The target is the flagellar protein FliT from Burkholderiaceae: MNLKAEYFARYEALAAVSGRMLSAARGADWSALPELQDEFLRLVHGLKEADPGVALDESDLGRKLGLIRRILADDAAIRDLASPEVARLSALFEARRSTKVLTDLYRARG

The starting binder is a nanobody, numbered sequentially rather than by an antibody scheme: DVQLQASGGGSVQAGGSLRLSCVASQNILDFFTLGWYRQVPGSQRERVALIHENKTYYAGSVEGRFTISRDNAKNSIYLQMNNLKPEDSAVYYCRATTYEPYWGQGTQVTVSS

Backbone model:
């Protein structure tokens, strides 16, 4: 069993679910978001127990960060779609709040 | 942290009405969706109603009887429940959805025949 491959498969799954959330928001299918959000959180919890089995090299860390950045970009896009008036005001003042789970994911090693 | 406070439950006879309220500790415009769920002992929580801006979605079992609404100025959502039936008896939870779910503590609704 390749622990590093499984470790990155979990990050890919997170990014995939995040992309599905964005697709739902773009299609105005807001009723789908609660279940997708539940799936995302379950994957985050599973990731806390993941172990790559070896130290991550520079290429690995870049790949991981790229996947997390995609998720953060998806979150920003969904927020803009969810409240267009708030998005316009936020852009003028650069006043944004990230959810705790995304902040933890960006900073976290679990 | 986001806190949600649900209230308005109680006991009522079948055919009666109740209005649930849920107040958020932050601006409800920051959430993707807001909704109400319910749970009877021994079962999973089930979605009752969902709202995004002015669009609403209902479970078939409550459509036509329940109305979800929101008041952005009060950071609140509501569930108006009319023509209540014994099978509507449950603990009702409000939920706010972002990438992280926030749940209210629940409010008991009991409908007697």
């Amino acid at each position: 069993m390749n622990l590093k491959a499984e470790y990155f498969a979990r990050y890919e799954a997170l990014a995939a679910v995040s992309g599905r959330m964005l697709s739902a928001a773009r299609g105005a299918d807001w009723s789908a978001l609660p279940e997708l959000q539940d799936e995302f959180l379950r994957l985050v919890h599973g990731l806390k127990e993941a172990d790559p089995g070896v130290a991550l090299d520079e290429s690995d860390l870049g790949r991981k960060l790229g996947l997390i950045r995609r998720i953060l970009a998806d979150d920003a896009a969904i927020r803009d779609l969810a409240s267009p008036e708030v998005a316009r005001l936020s852009a003028l003042f650069e006043a944004r709040r990230s959810t705790k789970v995304l902040t933890d994911l960006y900073r976290a090693r679990g | 942290d986001v806190q949600l406070q649900a209230s308005g439950g109680g006991s009522v006879q079948a055919g009666g009405s109740l209005r649930l309220s849920c107040v958020a500790s932050q601006n409800i415009l920051d959430f993707f969706t807001l909704g109400w769920y319910r749970q009877v002992p021994g079962s999973q929580r089930e979605r009752v109603a969902l709202i995004h801006e002015n669009k609403t979605y209902y479970a078939g079992s409550v459509e036509g009887r329940f109305t979800i609404s929101r008041d952005n100025a009060k950071n609140s959502i509501y569930l108006q429940m009319n023509n209540l039936k014994p099978e509507d008896s449950a603990v009702y939870y409000c939920r706010a959805t972002t990438y992280e779910p926030y749940w209210g503590q629940g409010t008991q609704v009991t409908v007697s025949s």

All structures and effects on binding described here come from computational prediction, not from laboratory measurement.

## Step 1: Three neighbours in CDR3

The starting design, the first template, receives p.Thr97Ser, p.Thr98Asp and p.Tyr99Leu. Predicted affinity falls sharply, and the edits are discarded. In the template, binder Thr97 rests against target Gln37, while binder Tyr99 hydrogen-bonds to target Ser18 and lies among Met21, Phe40, Asp75, Ile78 and Leu102. The variant cannot be placed reliably on FliT, so there are no new contacts to show which edit is responsible.

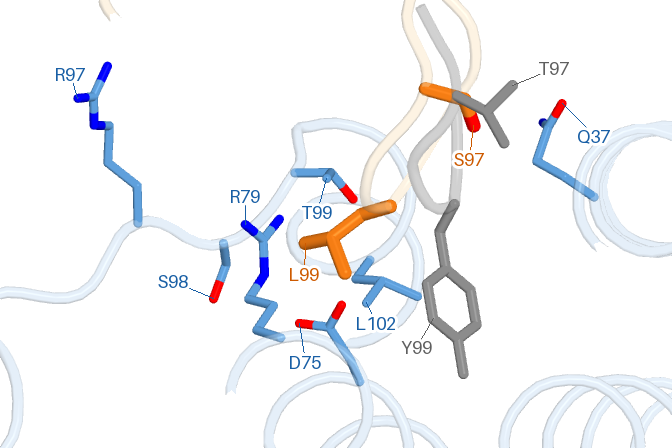
The edits p.Tyr99Leu and p.Thr97Ser are overlaid on the template's pose, with old side chains gray, new ones orange and target residues, including Gln37, Asp75 and Leu102, blue. Here and below, any dashes link polar atoms that lie close in one sampled model; a bond that most other predictions lack is treated as absent in the text.

## Step 2: Aliphatic side chains at 33, 97 and 99

With p.Thr33Val, p.Thr97Val and p.Tyr99Leu, the design comes out ahead in the prediction and becomes the template. Valine keeps threonine's branched shape but has a methyl in place of the hydroxyl. Binder Val33 now reaches target Leu33 as well as Trp30, and binder Val97 adds target Leu33 and Pro34 to Gln37. This largely nonpolar patch plausibly prefers the methyls. Binder Leu99 gives up the bond to target Ser18 but still meets Met21, Phe40, Asp75 and Leu102. The same leucine appears in step 1, which suggests that the trouble there involves Ser97 or Asp98.

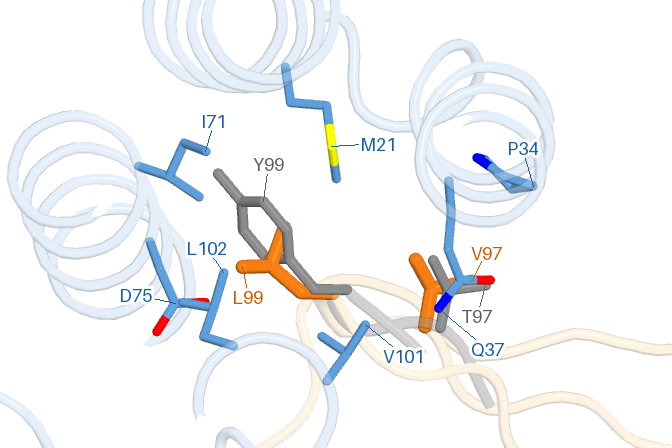
The edits p.Tyr99Leu and p.Thr97Val appear with target Met21, Pro34, Gln37 and Leu102.

## Step 3: Positions 33, 52 and 97

Next come p.Val33Leu, p.His52Trp and p.Val97Leu, giving a far poorer predicted binder. The template's valines both touch target Leu33, and its His52 hydrogen-bonds to target Trp30. Every replacement is larger, so crowding is a reasonable guess, although the variant has no dependable pose to confirm it.

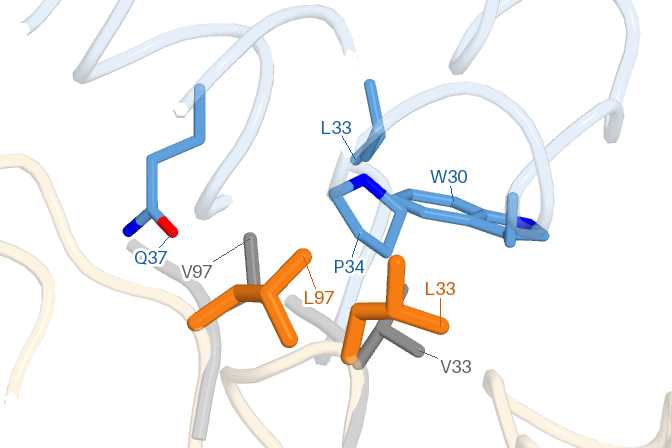
The edits p.Val97Leu and p.Val33Leu are laid onto the template's pose beside target Trp30, Leu33, Pro34 and Gln37.

## Step 4: Methionine at 31, lysine at 99

The variant with p.Phe31Met and p.Leu99Lys is predicted to bind much more weakly. Binder residue 31 only grazes target Ala82 in either form. Binder Lys99 stays against target Asp75 but loses Met21, Phe40 and Leu102, and binder Phe32 also parts from Met21. The lysine is the likelier cause: a nearby aspartate may not repay the cost of putting a charge in mostly hydrophobic surroundings.

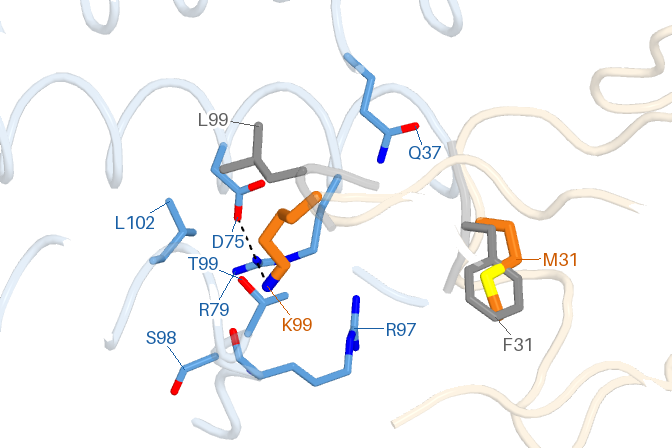
This view of p.Leu99Lys and p.Phe31Met includes target Gln37, Asp75 and Leu102.

## Step 5: Arginine at 29, leucine at 97

Combining p.Leu29Arg with p.Val97Leu leaves the design far behind in the prediction. No trustworthy pose emerges. In the template, binder Leu29 makes a nonpolar contact with target Val86, which arginine may suit less well. Binder Leu97 recurs from step 3, hinting at limited room beside target Pro34 and Gln37.

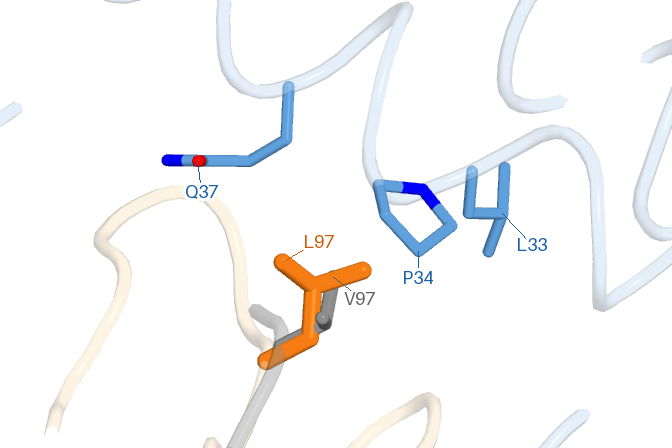
The edit p.Val97Leu is shown with target Leu33, Pro34 and Gln37.

## Step 6: Two acids and an alanine

The edits are p.Asp30Glu, p.Phe31Ala and p.Glu100Asp. Predicted affinity rises, and all three pass into the template. Binder Glu100 leans on target Lys100; the shorter Asp100 lies along Thr99, Lys100 and Val101 and hydrogen-bonds to the backbone at Lys100 and Val101. Its shorter reach may position the carboxylate better for backbone amides. At binder position 30, the salt bridge moves from target Arg97 to Arg79, while binder Ala31 remains marginal beside target Ala82. Asp100 offers an attractive explanation, but its effect is not isolated.

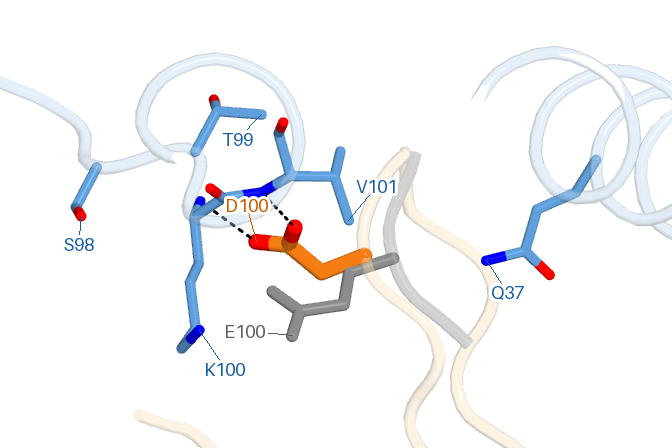
The edit p.Glu100Asp is shown with target Gln37 and the stretch from Ser98 to Val101.

## Step 7: Positions 32, 98 and 99

After p.Phe32Val, p.Thr98His and p.Leu99Trp, predicted affinity falls steeply. Binder Phe32 spans target Met21, Trp30, Leu33, Ile78 and Arg79, whereas Val32 reaches only Trp30 and Ala82. Binder His98 loses the backbone bond to target Gln37, and Trp99 merely brushes that residue, leaving leucine's site. A new salt bridge from binder Arg47 to target Glu35 apparently cannot make up for so much lost hydrophobic packing.

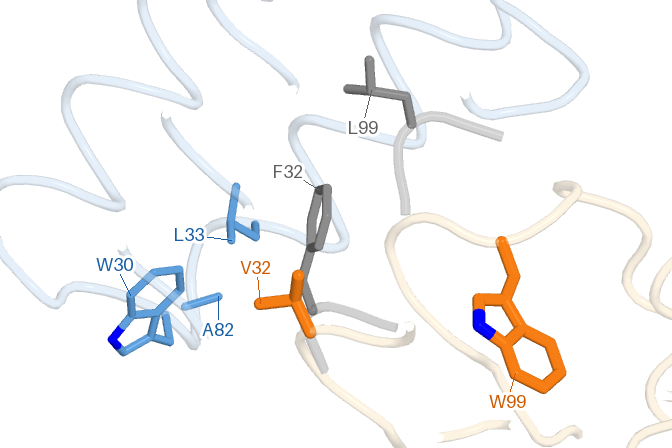
The edits p.Leu99Trp and p.Phe32Val are shown with the old binder laid onto the new pose, alongside target Trp30, Leu33 and Ala82.

## Step 8: Arginine at 52, asparagine at 99

Introducing p.His52Arg and p.Leu99Asn makes a much poorer predicted binder. Its placement is uncertain, so only the old contacts offer clues. Arginine may not fit where binder His52 meets target Trp30 and Ala82. Asparagine is close to leucine in size, but brings a polar amide to a position facing target Phe40 and Leu102.

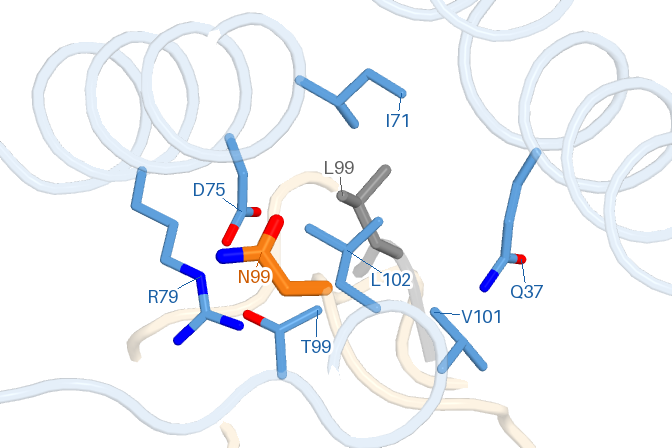
The edit p.Leu99Asn is overlaid on the template's pose near target Gln37, Asp75 and Leu102.

## Step 9: Valine at 95, tryptophan at 100

The pair p.Arg95Val and p.Asp100Trp comes out far behind in the prediction. In the template, binder Arg95 forms a salt bridge with target Asp38 and hydrogen-bonds to Gln37 and the Pro34 backbone. Valine's side chain can do none of this, and tryptophan lacks the carboxylate of binder Asp100. Either loss could explain why no convincing pose is found.

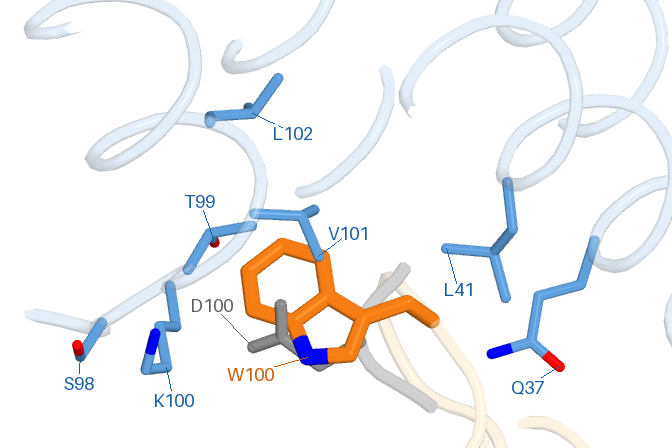
The edit p.Asp100Trp is laid onto the template's pose with target Leu41, Thr99, Lys100 and Val101.

## Step 10: Positions 29, 98 and 101

With p.Leu29Phe, p.Thr98Val and p.Pro101Ser, the nanobody is predicted to bind more weakly. Binder Phe29 keeps target Val86, and binder Val98 keeps the backbone bond to target Gln37. However, binder Ser101 scarcely reaches target Leu41, where proline sits, and binder Asp100 loses target Thr99. These losses may outweigh the gains, which include a backbone bond from Phe29 to target Ser83 and a salt bridge from binder Glu30 to target Arg97.

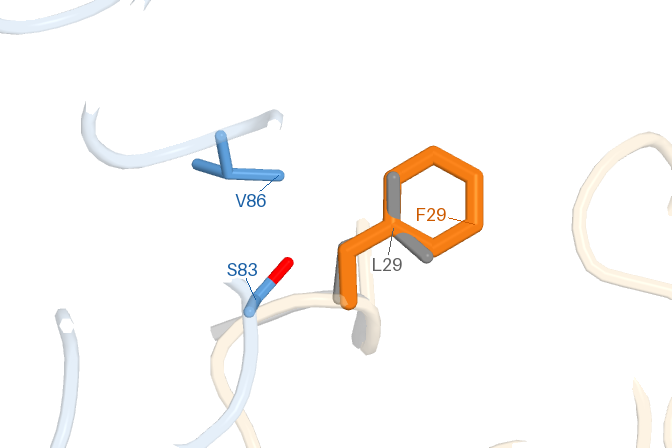
The edit p.Leu29Phe appears beside target Ser83 and Val86.

## Step 11: Positions 29, 32 and 100

This step applies p.Leu29Gln, p.Phe32Tyr and p.Asp100Gly, and predicted affinity falls a long way. Binder Gln29 still touches target Val86. Binder Tyr32 gains a hydrogen bond to target Asp75 but loses Met21 and Trp30, while binder Gly100 retains only the backbone bond to target Gln37. A hydroxyl must shed water to enter an interface, so its new bond may be worth less than the contacts surrendered.

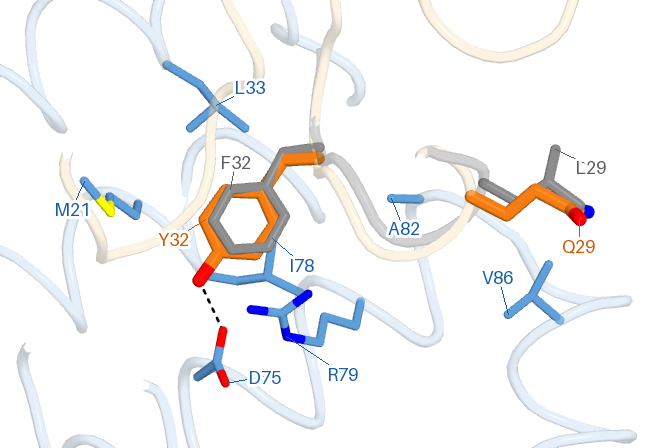
The edits p.Phe32Tyr and p.Leu29Gln appear with target Met21, Asp75, Ile78 and Val86.

## Step 12: Positions 32, 97 and 100

The design carrying p.Phe32Thr, p.Val97Ile and p.Asp100Leu is a far poorer predicted binder. It has no reliable pose, and each edit is suspect. Threonine removes the ring facing target Met21 and Ile78, isoleucine adds bulk near target Pro34, and leucine's side chain cannot hydrogen-bond to the target backbone.

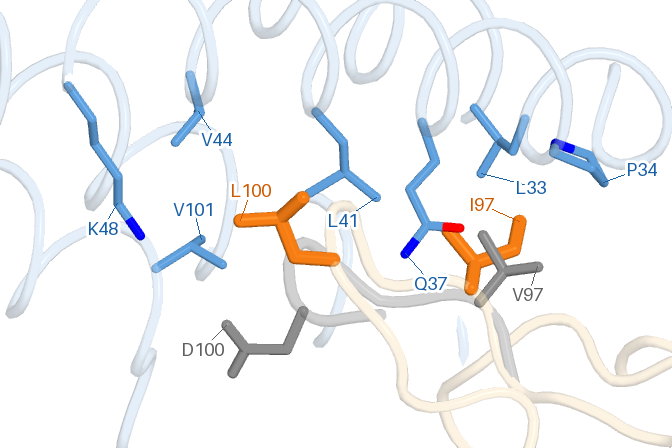
The edits p.Asp100Leu and p.Val97Ile are overlaid on the template's pose near target Pro34, Gln37, Leu41 and Val101.

## Step 13: Histidine at 30, tryptophan at 32

With p.Glu30His and p.Phe32Trp, the design is predicted to bind more tightly and becomes the template. Binder Trp32 retains target Met21, Trp30, Leu33, Ile78 and Arg79 and adds Ala82, suggesting that the larger ring fills this site more fully. Binder His30 trades the salt bridge with target Arg79 for contact with Val86. Either edit could drive the gain. CDR3 adjusts too: the backbone bond to target Gln37 passes from binder Thr98 to Leu99, Leu99 loses target Met21, and binder Val97 loses target Leu33.

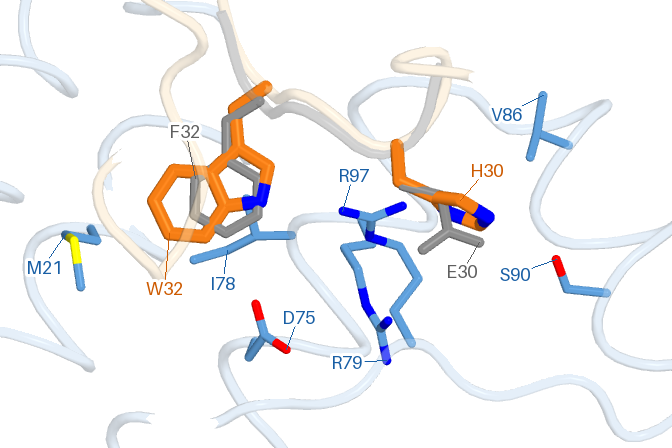
The edits p.Phe32Trp and p.Glu30His appear with target Met21, Ile78, Arg79 and Val86.

## Step 14: Positions 30, 99 and 100

Together, p.His30Glu, p.Leu99Tyr and p.Asp100His put the design far behind in the prediction. Binder Glu30 pairs with target Arg97, and binder Tyr99 hydrogen-bonds to target Ser18 and the backbone of Ile71 and Asp75. Yet binder His100 keeps only a contact with target Val101, without aspartate's bonds to the backbone. Binder Trp32 also loses target Arg79, and binder Leu29 its bond to target Ser83. These losses may matter more than the new polar contacts.

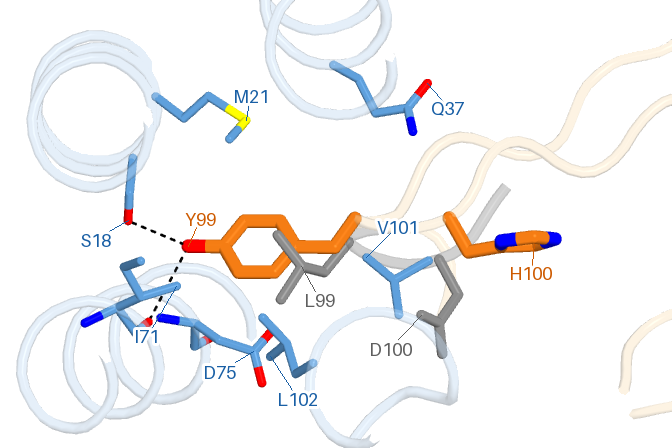
The edits p.Leu99Tyr and p.Asp100His are shown with target Ser18, Ile71, Asp75 and Val101.

## Step 15: Positions 97, 100 and 101

The edits p.Val97Arg, p.Asp100Tyr and p.Pro101Glu make predicted affinity fall heavily. The variant cannot be positioned with confidence. Charges replace the compact nonpolar residues that meet target Pro34 and Leu41, and the binder's aspartate is removed as well, so several causes are plausible.

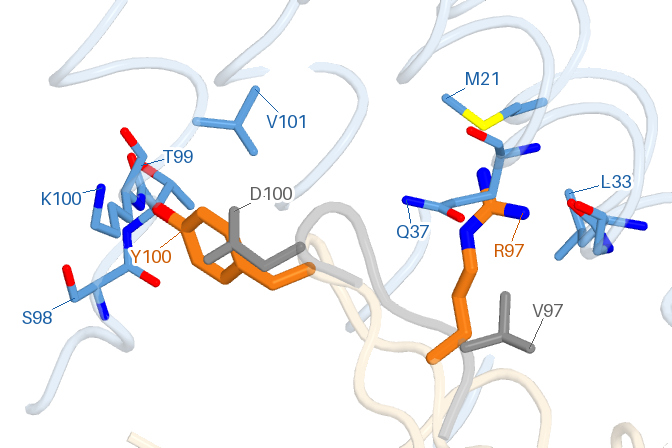
The edits p.Val97Arg and p.Asp100Tyr are laid onto the template's pose with target Pro34, Gln37, Lys100 and Val101.

## Step 16: Positions 57, 95 and 100

The variant with p.Tyr57Leu, p.Arg95Lys and p.Asp100Gln is predicted to bind far more weakly. Binder Lys95 preserves the salt bridge to target Asp38 but not the bonds to Pro34 and Gln37, suggesting that arginine's branched guanidinium supplies more than charge. Binder Leu57 only skims target Ser31, which tyrosine rests against, and binder Gln100 finds no consistent partner.

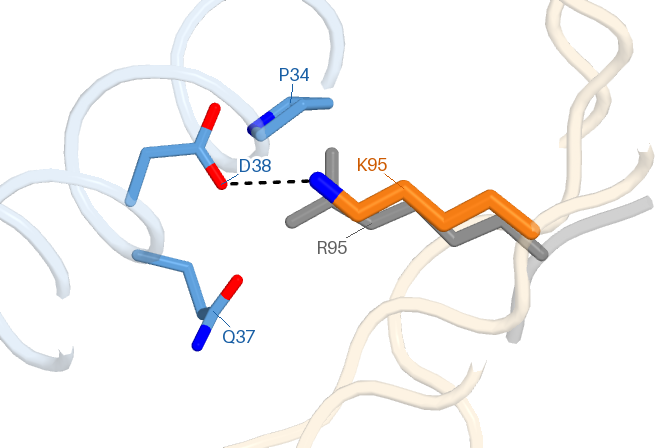
The edit p.Arg95Lys is shown with target Pro34, Gln37 and Asp38.

## What FliT wants from a binder

The best design is the template from step 13, a far better predicted binder than the start, with a confidently modelled interface. Its net edits are p.Asp30His, p.Phe31Ala, p.Phe32Trp, p.Thr33Val, p.Thr97Val, p.Tyr99Leu and p.Glu100Asp.

Its sequence is: DVQLQASGGGSVQAGGSLRLSCVASQNILHAWVLGWYRQVPGSQRERVALIHENKTYYAGSVEGRFTISRDNAKNSIYLQMNNLKPEDSAVYYCRAVTLDPYWGQGTQVTVSS

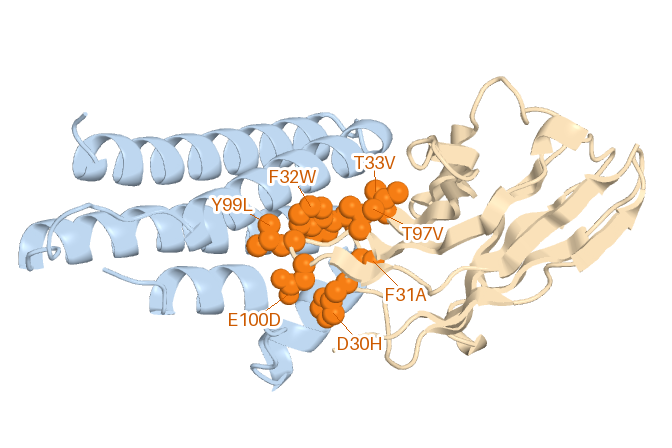
The whole final complex shows the target in pale blue and the binder in pale orange, with side chains that differ from the start as orange spheres.

Because edits always come in groups, preferences at single positions are inferences. In CDR1, the predictions favor a large hydrophobic ring at 32, tryptophan or phenylalanine, against target Met21, Trp30, Leu33 and Ile78, with valine beside it at 33. Binder Leu29 covers target Val86, while positions 30 and 31 appear more permissive.

In CDR3, they favor arginine at 95 for target Pro34, Gln37 and Asp38, a compact valine at 97, and leucine at 99 for target Phe40 and Leu102. Aspartate at 100 suits the target backbone at Lys100 and Val101, and proline at 101 suits target Leu41. Every improved design also keeps binder His52 and Tyr57, which face target Trp30 and Ser31.

The predictions argue against small residues or tyrosine at 32, anything larger than valine at 97, charged, polar or bulkier replacements for Leu99, and giving up Arg95 or the acid at 100. They generally do not reward a new hydrogen bond or salt bridge that comes at the expense of existing packing.